Student: A methionine on one of the target's helices sits ringed by binder side chains. The target is a transcriptional regulator from Gammaproteobacteria, and the binder is a nanobody, numbered sequentially rather than by an antibody scheme.

The target: MKARIGIMSNALVQKYMLAIASGKYHREADEPKIWFVSINALGQILNPENIALLRLMTKHQPETISELAALSNRQLSNLSVTLQTLNGHGFVELIKTGRKVKPKALYTDFEIIVDSAFEARINAA

The starting binder: AVQLQASGGGFVQPGGSLRLSCAASGFTFSNYLMGWFRQAPGKEREFVSAIMQLGLITYYADSVKGRFTISRDNSKNTVYLQMNSLRAEDTATYYCAAINFWGDRGSEPYAYWGQGTQVTVSS

Backbone model:
């Protein structure tokens, strides 16, 4: 499962949001759904440790955050913060089943896109 | 039925503060990016701020960065805009929107819009 991650300036992201909200831009199916303002910003979230965590979730399919903590040798409180951050960026789904929360990785592979044609479409919108 | 009700606008002197609220109903609030936009008479609507579903990631127009703070309370289906150090150029109607940013929701609109609330900054 591969994520398409777009790199786009803050100003262009704002124009994109306005254009979508105003109905002046129609999203294509292959457009990135995850956006960062820079490669550095992406790297703070999608670092080697967090990529390994996503792959552990895919490989072992833990049913709870506590199980993932044991598999990853991470402190539960720190892991919960990390999972919330990854969930907020669209890399992880947190699935409630009763009192339990199952962490599910949405992607294990990544494609980073800086696309001038896409930027031109947003600017023309 | 979908409703976005913005409130908290008013008249304030330069340097003053206001807190806008936008209460939502008729959709799953926690699944939507929420945004604030503004429009002054005779000008195009412009982006002010946006906040992602969990409240962890925020965006600000350069003109408001450092003065405005967006937040959300998903338990109350409400997004807020704290506006500090207000200036005359902040005078506008402020609109909240719920933006269909990630959804392939063929029958859903690209955004739901509120009716707006007036903010007037004058000495």
């Amino acid at each position: 499962m591969k994520a398409r991650i777009g790199i786009m300036s803050n100003a262009l992201v704002q124009k994109y949001m306005l254009a979508i909200a105003s109905g002046k831009y129609h999203r294509e199916a292959d457009e990135p759904k995850i956006w960062f303002v820079s490669i550095n910003a992406l790297g703070q979230i999608l670092n080697p440790e967090n990529i390994a965590l996503l792959r552990l979730m895919t490989k072992h399919q833990p049913e709870t955050i506590s199980e993932l903590a044991a598999l990853s040798n991470r402190q539960l409180s720190n892991l919960s913060v990390t999972l919330q951050t990854l969930n907020g960026h669209g890399f992880v789904e947190l699935i409630k089943t009763g009192r339990k929360v199952k962490p599910k990785a949405l992607y294990t592979d990544f494609e980073i896109i800086v696309d001038s044609a896409f930027e031109a479409r947003i600017n023309a919108a | 039925a979908v409703q976005l009700q913005a409130s908290g606008g008013g008249f304030v002197q330069p340097g003053g503060s206001l807190r806008l609220s936008c209460a939502a109903s008729g959709f799953t609030f926690s699944n939507y990016l929420m945004g604030w936009f503004r429009q002054a008479p005779g000008k195009e609507r412009e982006f002010v701020s946006a906040i992602m579903q969990l409240g962890l990631i925020t965006y600000y127009a350069d003109s408001v960065k450092g003065r405005f703070t967006i937040s959300r309370d998903n338990s109350k289906n409400t997004v807020y805009l704290q506006m500090n150090s207000l200036r005359a150029e902040d005078t506008a109607t402020y609109y909240c929107a719920a933006i269909n940013f990630w959804g392939d929701r063929g029958s859903e609109p690209y955004a739901y819009w509120g009716q707006g609330t007036q903010v007037t900054v004058s000495s």

Tutor: That is target Met17, initially surrounded by binder Leu33, Phe47, Ala50, Tyr59 and Phe101. Every structure and binding outcome here is computed from a model, not measured.

Student: Binder Trp102, in CDR3, rests against target Lys33. Does Trp102 to Ile gain or lose affinity?

Tutor: Neither; predicted affinity is conserved, and the start remains the current lead. Ile only grazes target Arg27, Lys33, Ile34, His89 and Gly90, suggesting the large ring adds little in this design.

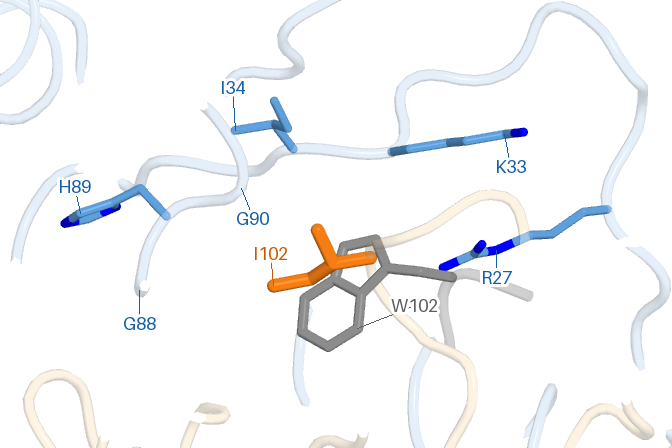
Trp102 to Ile near target Arg27, Lys33 and His89, with the old side chain gray, the new one orange and target residues blue. These views use one predicted model apiece and draw its polar contacts as dashes; the text follows the consensus of the predictions, so the two can differ.

Student: Binder Tyr110 contacts target Ile20 and hydrogen-bonds to His26. What do Tyr110 to Phe and Trp102 to Leu together do to affinity?

Tutor: They leave it about unchanged in the prediction, so neither is kept. Leu still meets target Lys33. Phe, lacking the hydroxyl, loses the His26 bond, which seems dispensable.

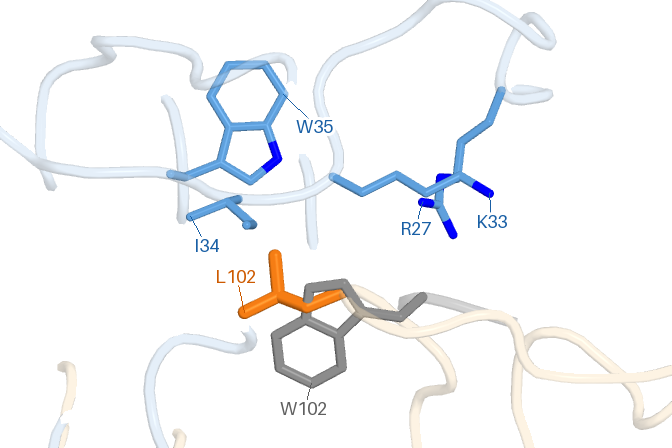
Trp102 to Leu beside target Arg27, Lys33, Ile34 and Trp35.

Student: Binder Tyr59, in CDR2, lies against target Val13 and Met17. Is Tyr59 to His likely to reinforce the interaction?

Tutor: No, it is predicted to undermine it. No reliable pose emerges, but a smaller, more polar ring may suit that hydrophobic patch poorly.

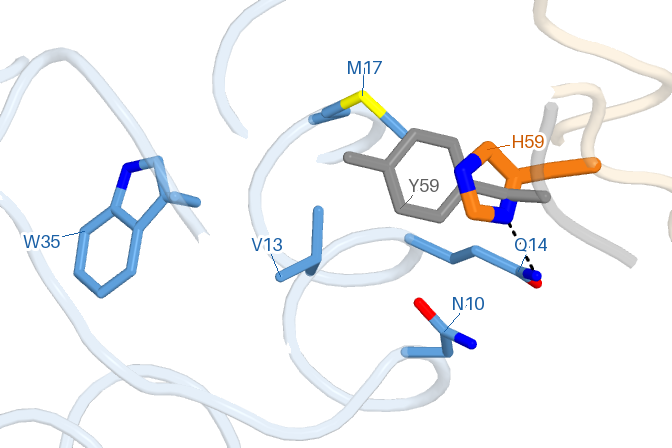
Tyr59 to His with target Val13, Gln14 and Met17.

Student: In CDR3, Ile99 contacts target Ala21, and Asn100 brushes target Ile20. Are Ile99 to Met and Asn100 to Val likely to make the binder stickier?

Tutor: No, the expectation is less sticky. The model cannot place this variant with confidence, so contacts offer no explanation, and neither change can be blamed alone.

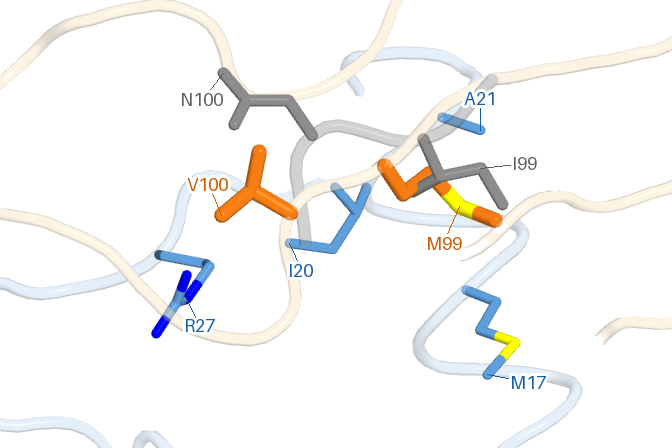
Ile99 to Met and Asn100 to Val near target Met17, Ile20, Ala21 and Arg27.

Student: Where does Asn100 to Pro, at that same light contact, land relative to the current lead?

Tutor: Above it in predicted binding, so Pro100 is carried forward. It still only brushes target Ile20, while binder Phe101 loses its packing with Ile20, and Tyr110 with Ile20 and His26. The contacts don't explain the gain; proline may restrict the loop to a useful shape.

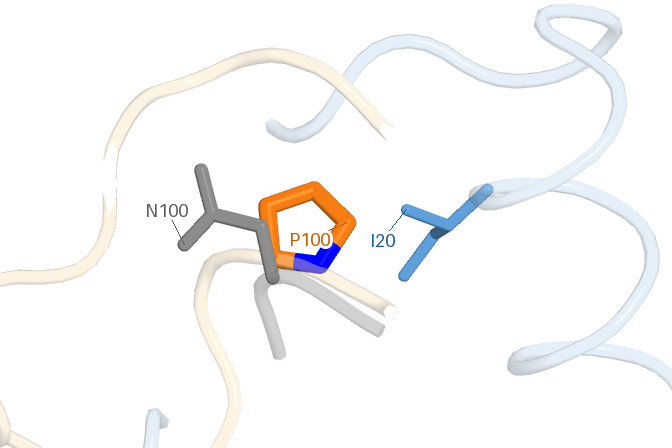
Asn100 to Pro beside target Ile20.

Student: Binder Gly103 skims target Lys33. Does Gly103 to Ala gain or lose affinity?

Tutor: It loses predicted affinity. Ala makes no lasting target contact, and the loop may need a backbone bend that glycine adopts more easily.

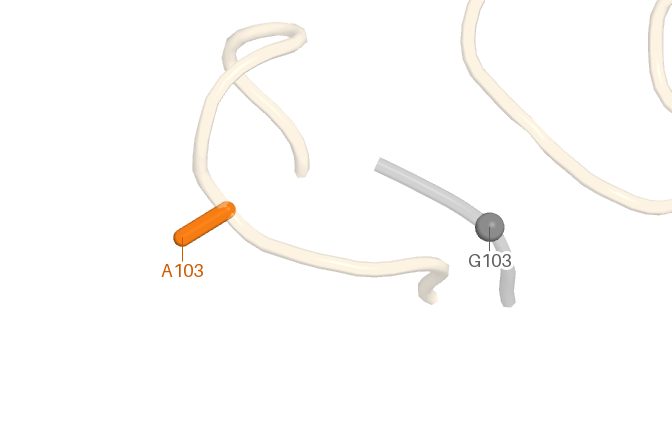
Gly103 to Ala, with the old binder overlaid on the new pose and no target residue near enough to draw.

Student: Leu33, in CDR1, meets target Met17, while binder Trp102 now grazes target Tyr16, Arg27, Lys33 and Trp35. What do Leu33 to Phe and Trp102 to Phe do to affinity?

Tutor: They lower it in the model. Phe33 still contacts Met17, and Phe102 sits against Lys33. Either ring might fit less well, but the contacts don't reveal the cause.

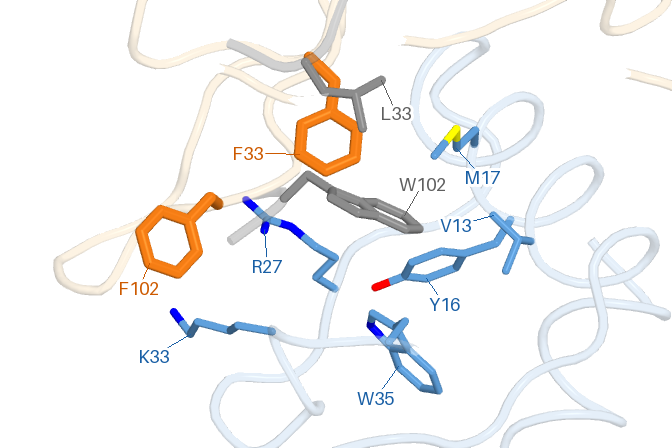
Leu33 to Phe and Trp102 to Phe among target Tyr16, Met17, Lys33 and Trp35.

Student: Back at binder Tyr59, over target Val13 and Met17, would Tyr59 to Asp reinforce the interaction?

Tutor: No, it is predicted to undermine it severely. The binder adopts a different pose, with Asp just reaching target Leu18, Ser22 and Lys24. As with His, the likely problem is lost hydrophobic cover, here compounded by a charge.

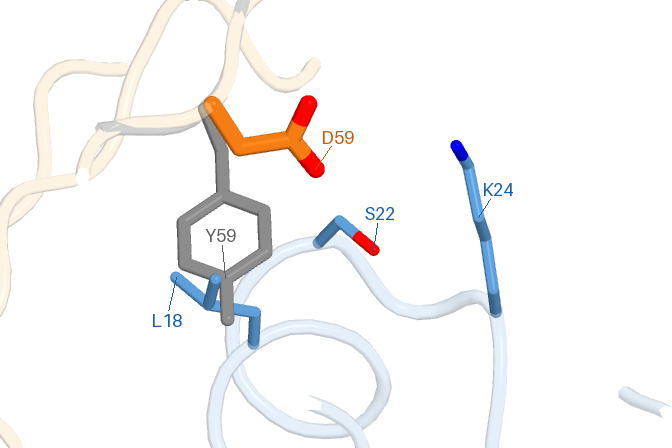
Tyr59 to Asp near target Leu18, Ser22 and Lys24, with the old binder overlaid on the new pose.

Student: Binder Asp104 forms a salt bridge with target Lys33, while binder Arg105 has no stable partner. Would Asp104 to Glu and Arg105 to Tyr make it stickier?

Tutor: No, it is modelled as less sticky. Tyr105 leans on target Arg27, but Glu104 hardly reaches Lys33. Losing the salt bridge may outweigh the new contact, though the two effects aren't separated.

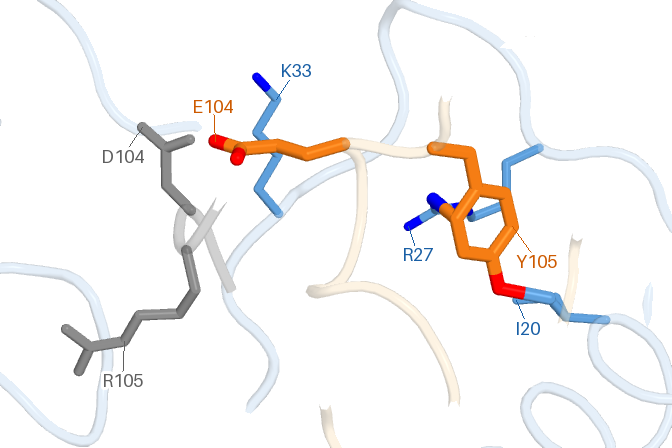
Asp104 to Glu and Arg105 to Tyr near target Ile20, Arg27 and Lys33, with the old binder overlaid on the new pose.

Student: Binder Phe101 makes a backbone hydrogen bond to target Arg27, and Tyr110 now lacks a consistent contact. Where does Phe101 to Arg with Tyr110 to His land?

Tutor: Above the current lead in predicted binding, and both changes are kept. Arg101 retains the backbone bond, and His110 finds no regular partner. Target Met17 gains packing from binder Phe37 and loses it from Leu33. More polar side chains may suit these loop positions, but neither earns the credit alone.

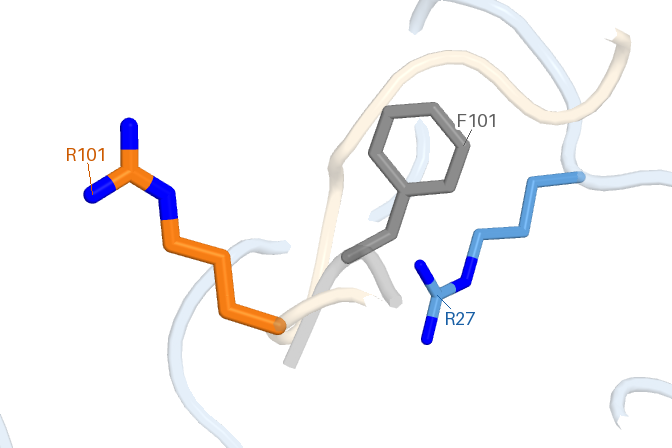
Phe101 to Arg beside target Arg27.

Student: Binder Pro100 now also bonds to target Arg27 through its backbone. Does Pro100 to Asn gain or lose affinity?

Tutor: It loses a great deal of predicted affinity. Asn only grazes Arg27, suggesting that in this setting proline helps position the backbone for that bond.

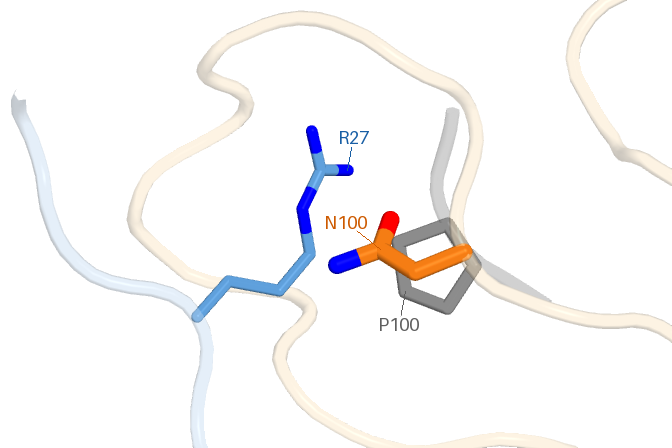
Pro100 to Asn beside target Arg27.

Student: Binder Trp102 now nestles among target Met8, Tyr16, Met17, Lys33 and Trp35, while Gly103 skims target Arg27, Glu31, Pro32 and Lys33. What do Trp102 to Tyr and Gly103 to Ser do to affinity?

Tutor: They lower computed affinity sharply. Tyr retains only Lys33 and Ser brushes Arg27, although binder Glu108 picks up target His26. The smaller ring probably underfills a pocket that tryptophan didn't occupy at the start, and losing glycine may contribute too.

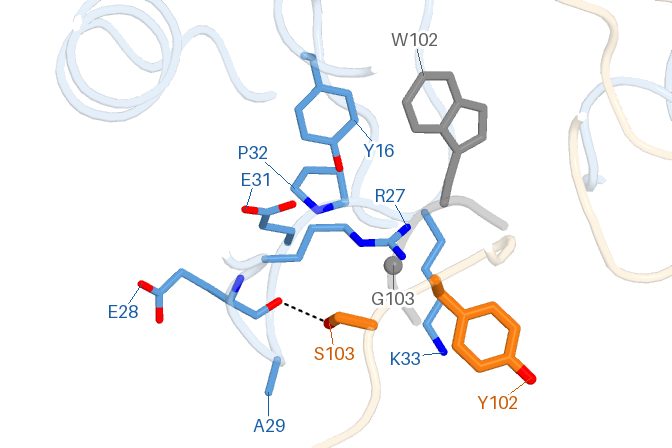
Trp102 to Tyr and Gly103 to Ser near target Tyr16, Arg27, Glu31 and Lys33.

Student: Binder Leu33 now scarcely reaches target Met17, and Pro100 holds its bond to target Arg27. Would Leu33 to Ile with Pro100 to Asn reinforce the interaction?

Tutor: Yes, it is predicted to, and this variant becomes the current lead. Ile33 presses against Met17, and Asn100 keeps the backbone bond. Binder Arg105 gains target Glu28 and His110 gains target Ile20, while binder Ala50 and Tyr59 lose Met17. Since Pro100 to Asn alone does so badly, Ile33 accounts for the rescue, perhaps because its branched shape seats the helix differently and lets CDR3 settle.

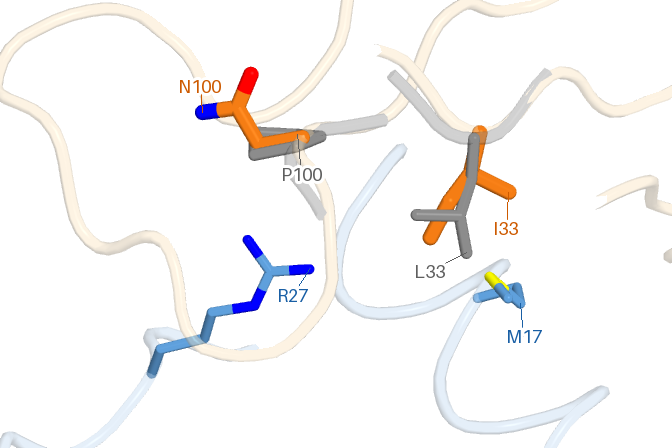
Leu33 to Ile and Pro100 to Asn with target Met17 and Arg27.

Student: Binder Asp104 now makes a backbone hydrogen bond to target Arg27. Would Asp104 to Asn make the binder stickier?

Tutor: No, far less sticky by prediction. The bond disappears, binder Trp102 loses target Met8 and Tyr16, and target Met17 trades binder Phe37 for Ala50 and Tyr59. The negative charge may help hold the loop near target Arg27 and Lys33, though the earlier Glu variant hints that charge alone may not suffice.

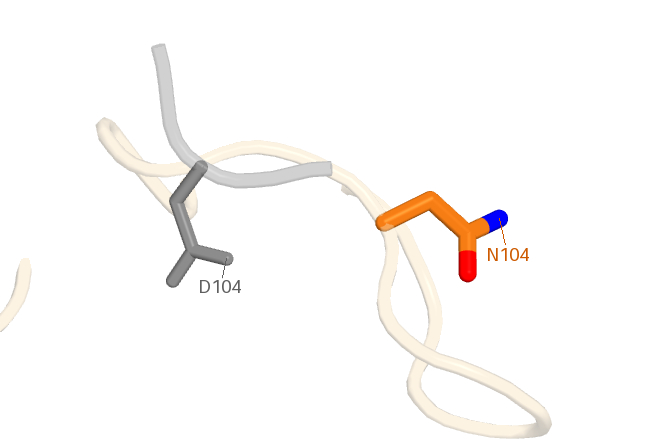
Asp104 to Asn, with the old binder overlaid on the new pose and no target residue near enough to draw.

Student: Ile57, in CDR2, contacts target His89, and binder His110 contacts target Ile20. Where does Ile57 to Thr with His110 to Tyr land?

Tutor: Far below the current lead in predicted binding, with no dependable pose. Thr may weaken the packing at His89, or Tyr may no longer fit; this pair cannot tell us which.

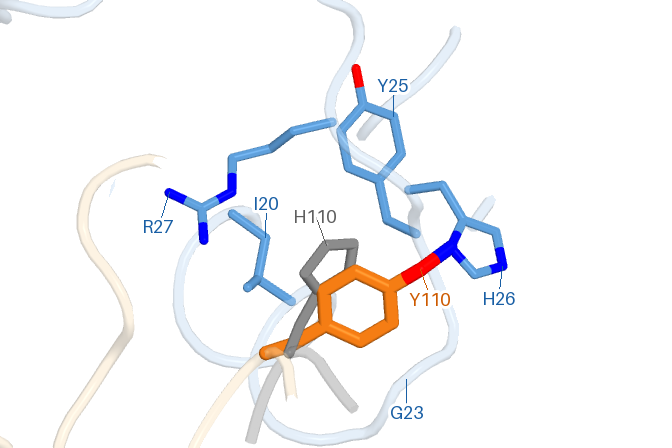
His110 to Tyr near target Ile20, Tyr25, His26 and Arg27.

Student: Binder Tyr59 rests on target Val13, and Ile99 on target Met17 and Ala21. Does Tyr59 to Asp with Ile99 to Leu gain or lose affinity?

Tutor: It loses heavily in the prediction, and its placement is uncertain. Asp59 is already damaging alone in an earlier design, so it is the likelier cause; Leu99's effect remains unknown.

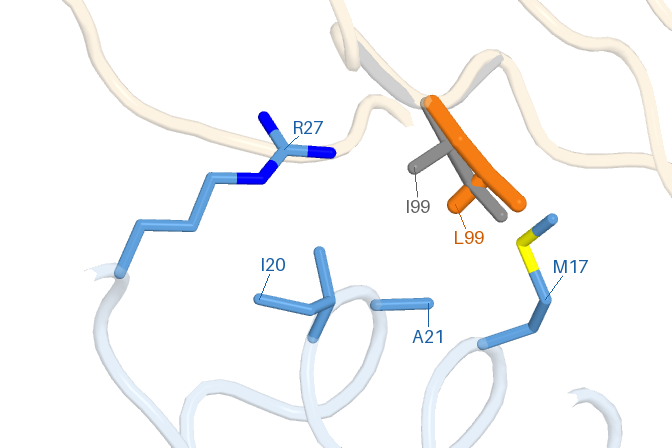
Ile99 to Leu near target Met17, Ile20 and Ala21, with the variant overlaid on the earlier design's pose.

Student: Which design ranks best overall?

Tutor: The one carrying Leu33 to Ile, Phe101 to Arg and Tyr110 to His, with position 100 back at Asn. Its predicted binding is far better than the start's, and its interface is modelled confidently.

Its sequence: AVQLQASGGGFVQPGGSLRLSCAASGFTFSNYIMGWFRQAPGKEREFVSAIMQLGLITYYADSVKGRFTISRDNSKNTVYLQMNSLRAEDTATYYCAAINRWGDRGSEPHAYWGQGTQVTVSS

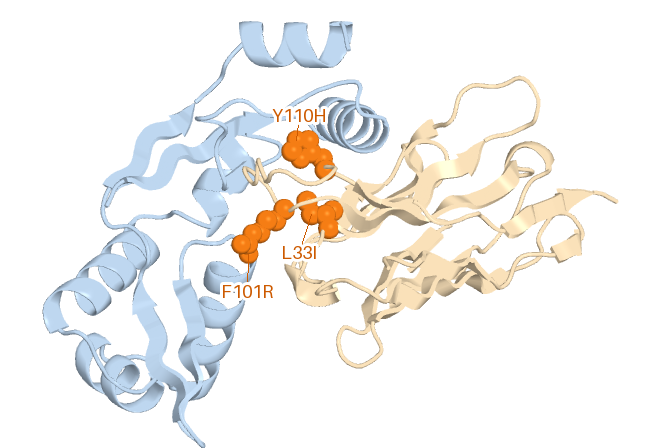
The final complex, with the target pale blue, the binder pale orange and side chains that differ from the start as orange spheres.

Student: What does this target want from a binder?

Tutor: The predictions favor hydrophobic cover along the target helix: binder Ile33, Phe37, Phe47 and Ile99 around Met17, Tyr59 on Val13, and Ala111 and Trp113 at Ala21. Binder Tyr60 adds backbone bonds to target Asn10 and Gln14, while Leu54 and Ile57 meet target Asn87 and His89.

In CDR3, they favor a large aromatic at 102, reaching target Met8, Tyr16 and Trp35, and backbone bonds from positions 100, 101 and 104 to target Arg27. That arrangement goes with flexible Gly103, negatively charged Asp104, and the polar pair Arg101 and His110.

They argue against small polar or charged residues at 59, a side chain at 103, and neutralizing 104. Position 100 depends on its setting: Pro is preferred alongside Leu33, while Asn does well alongside Ile33.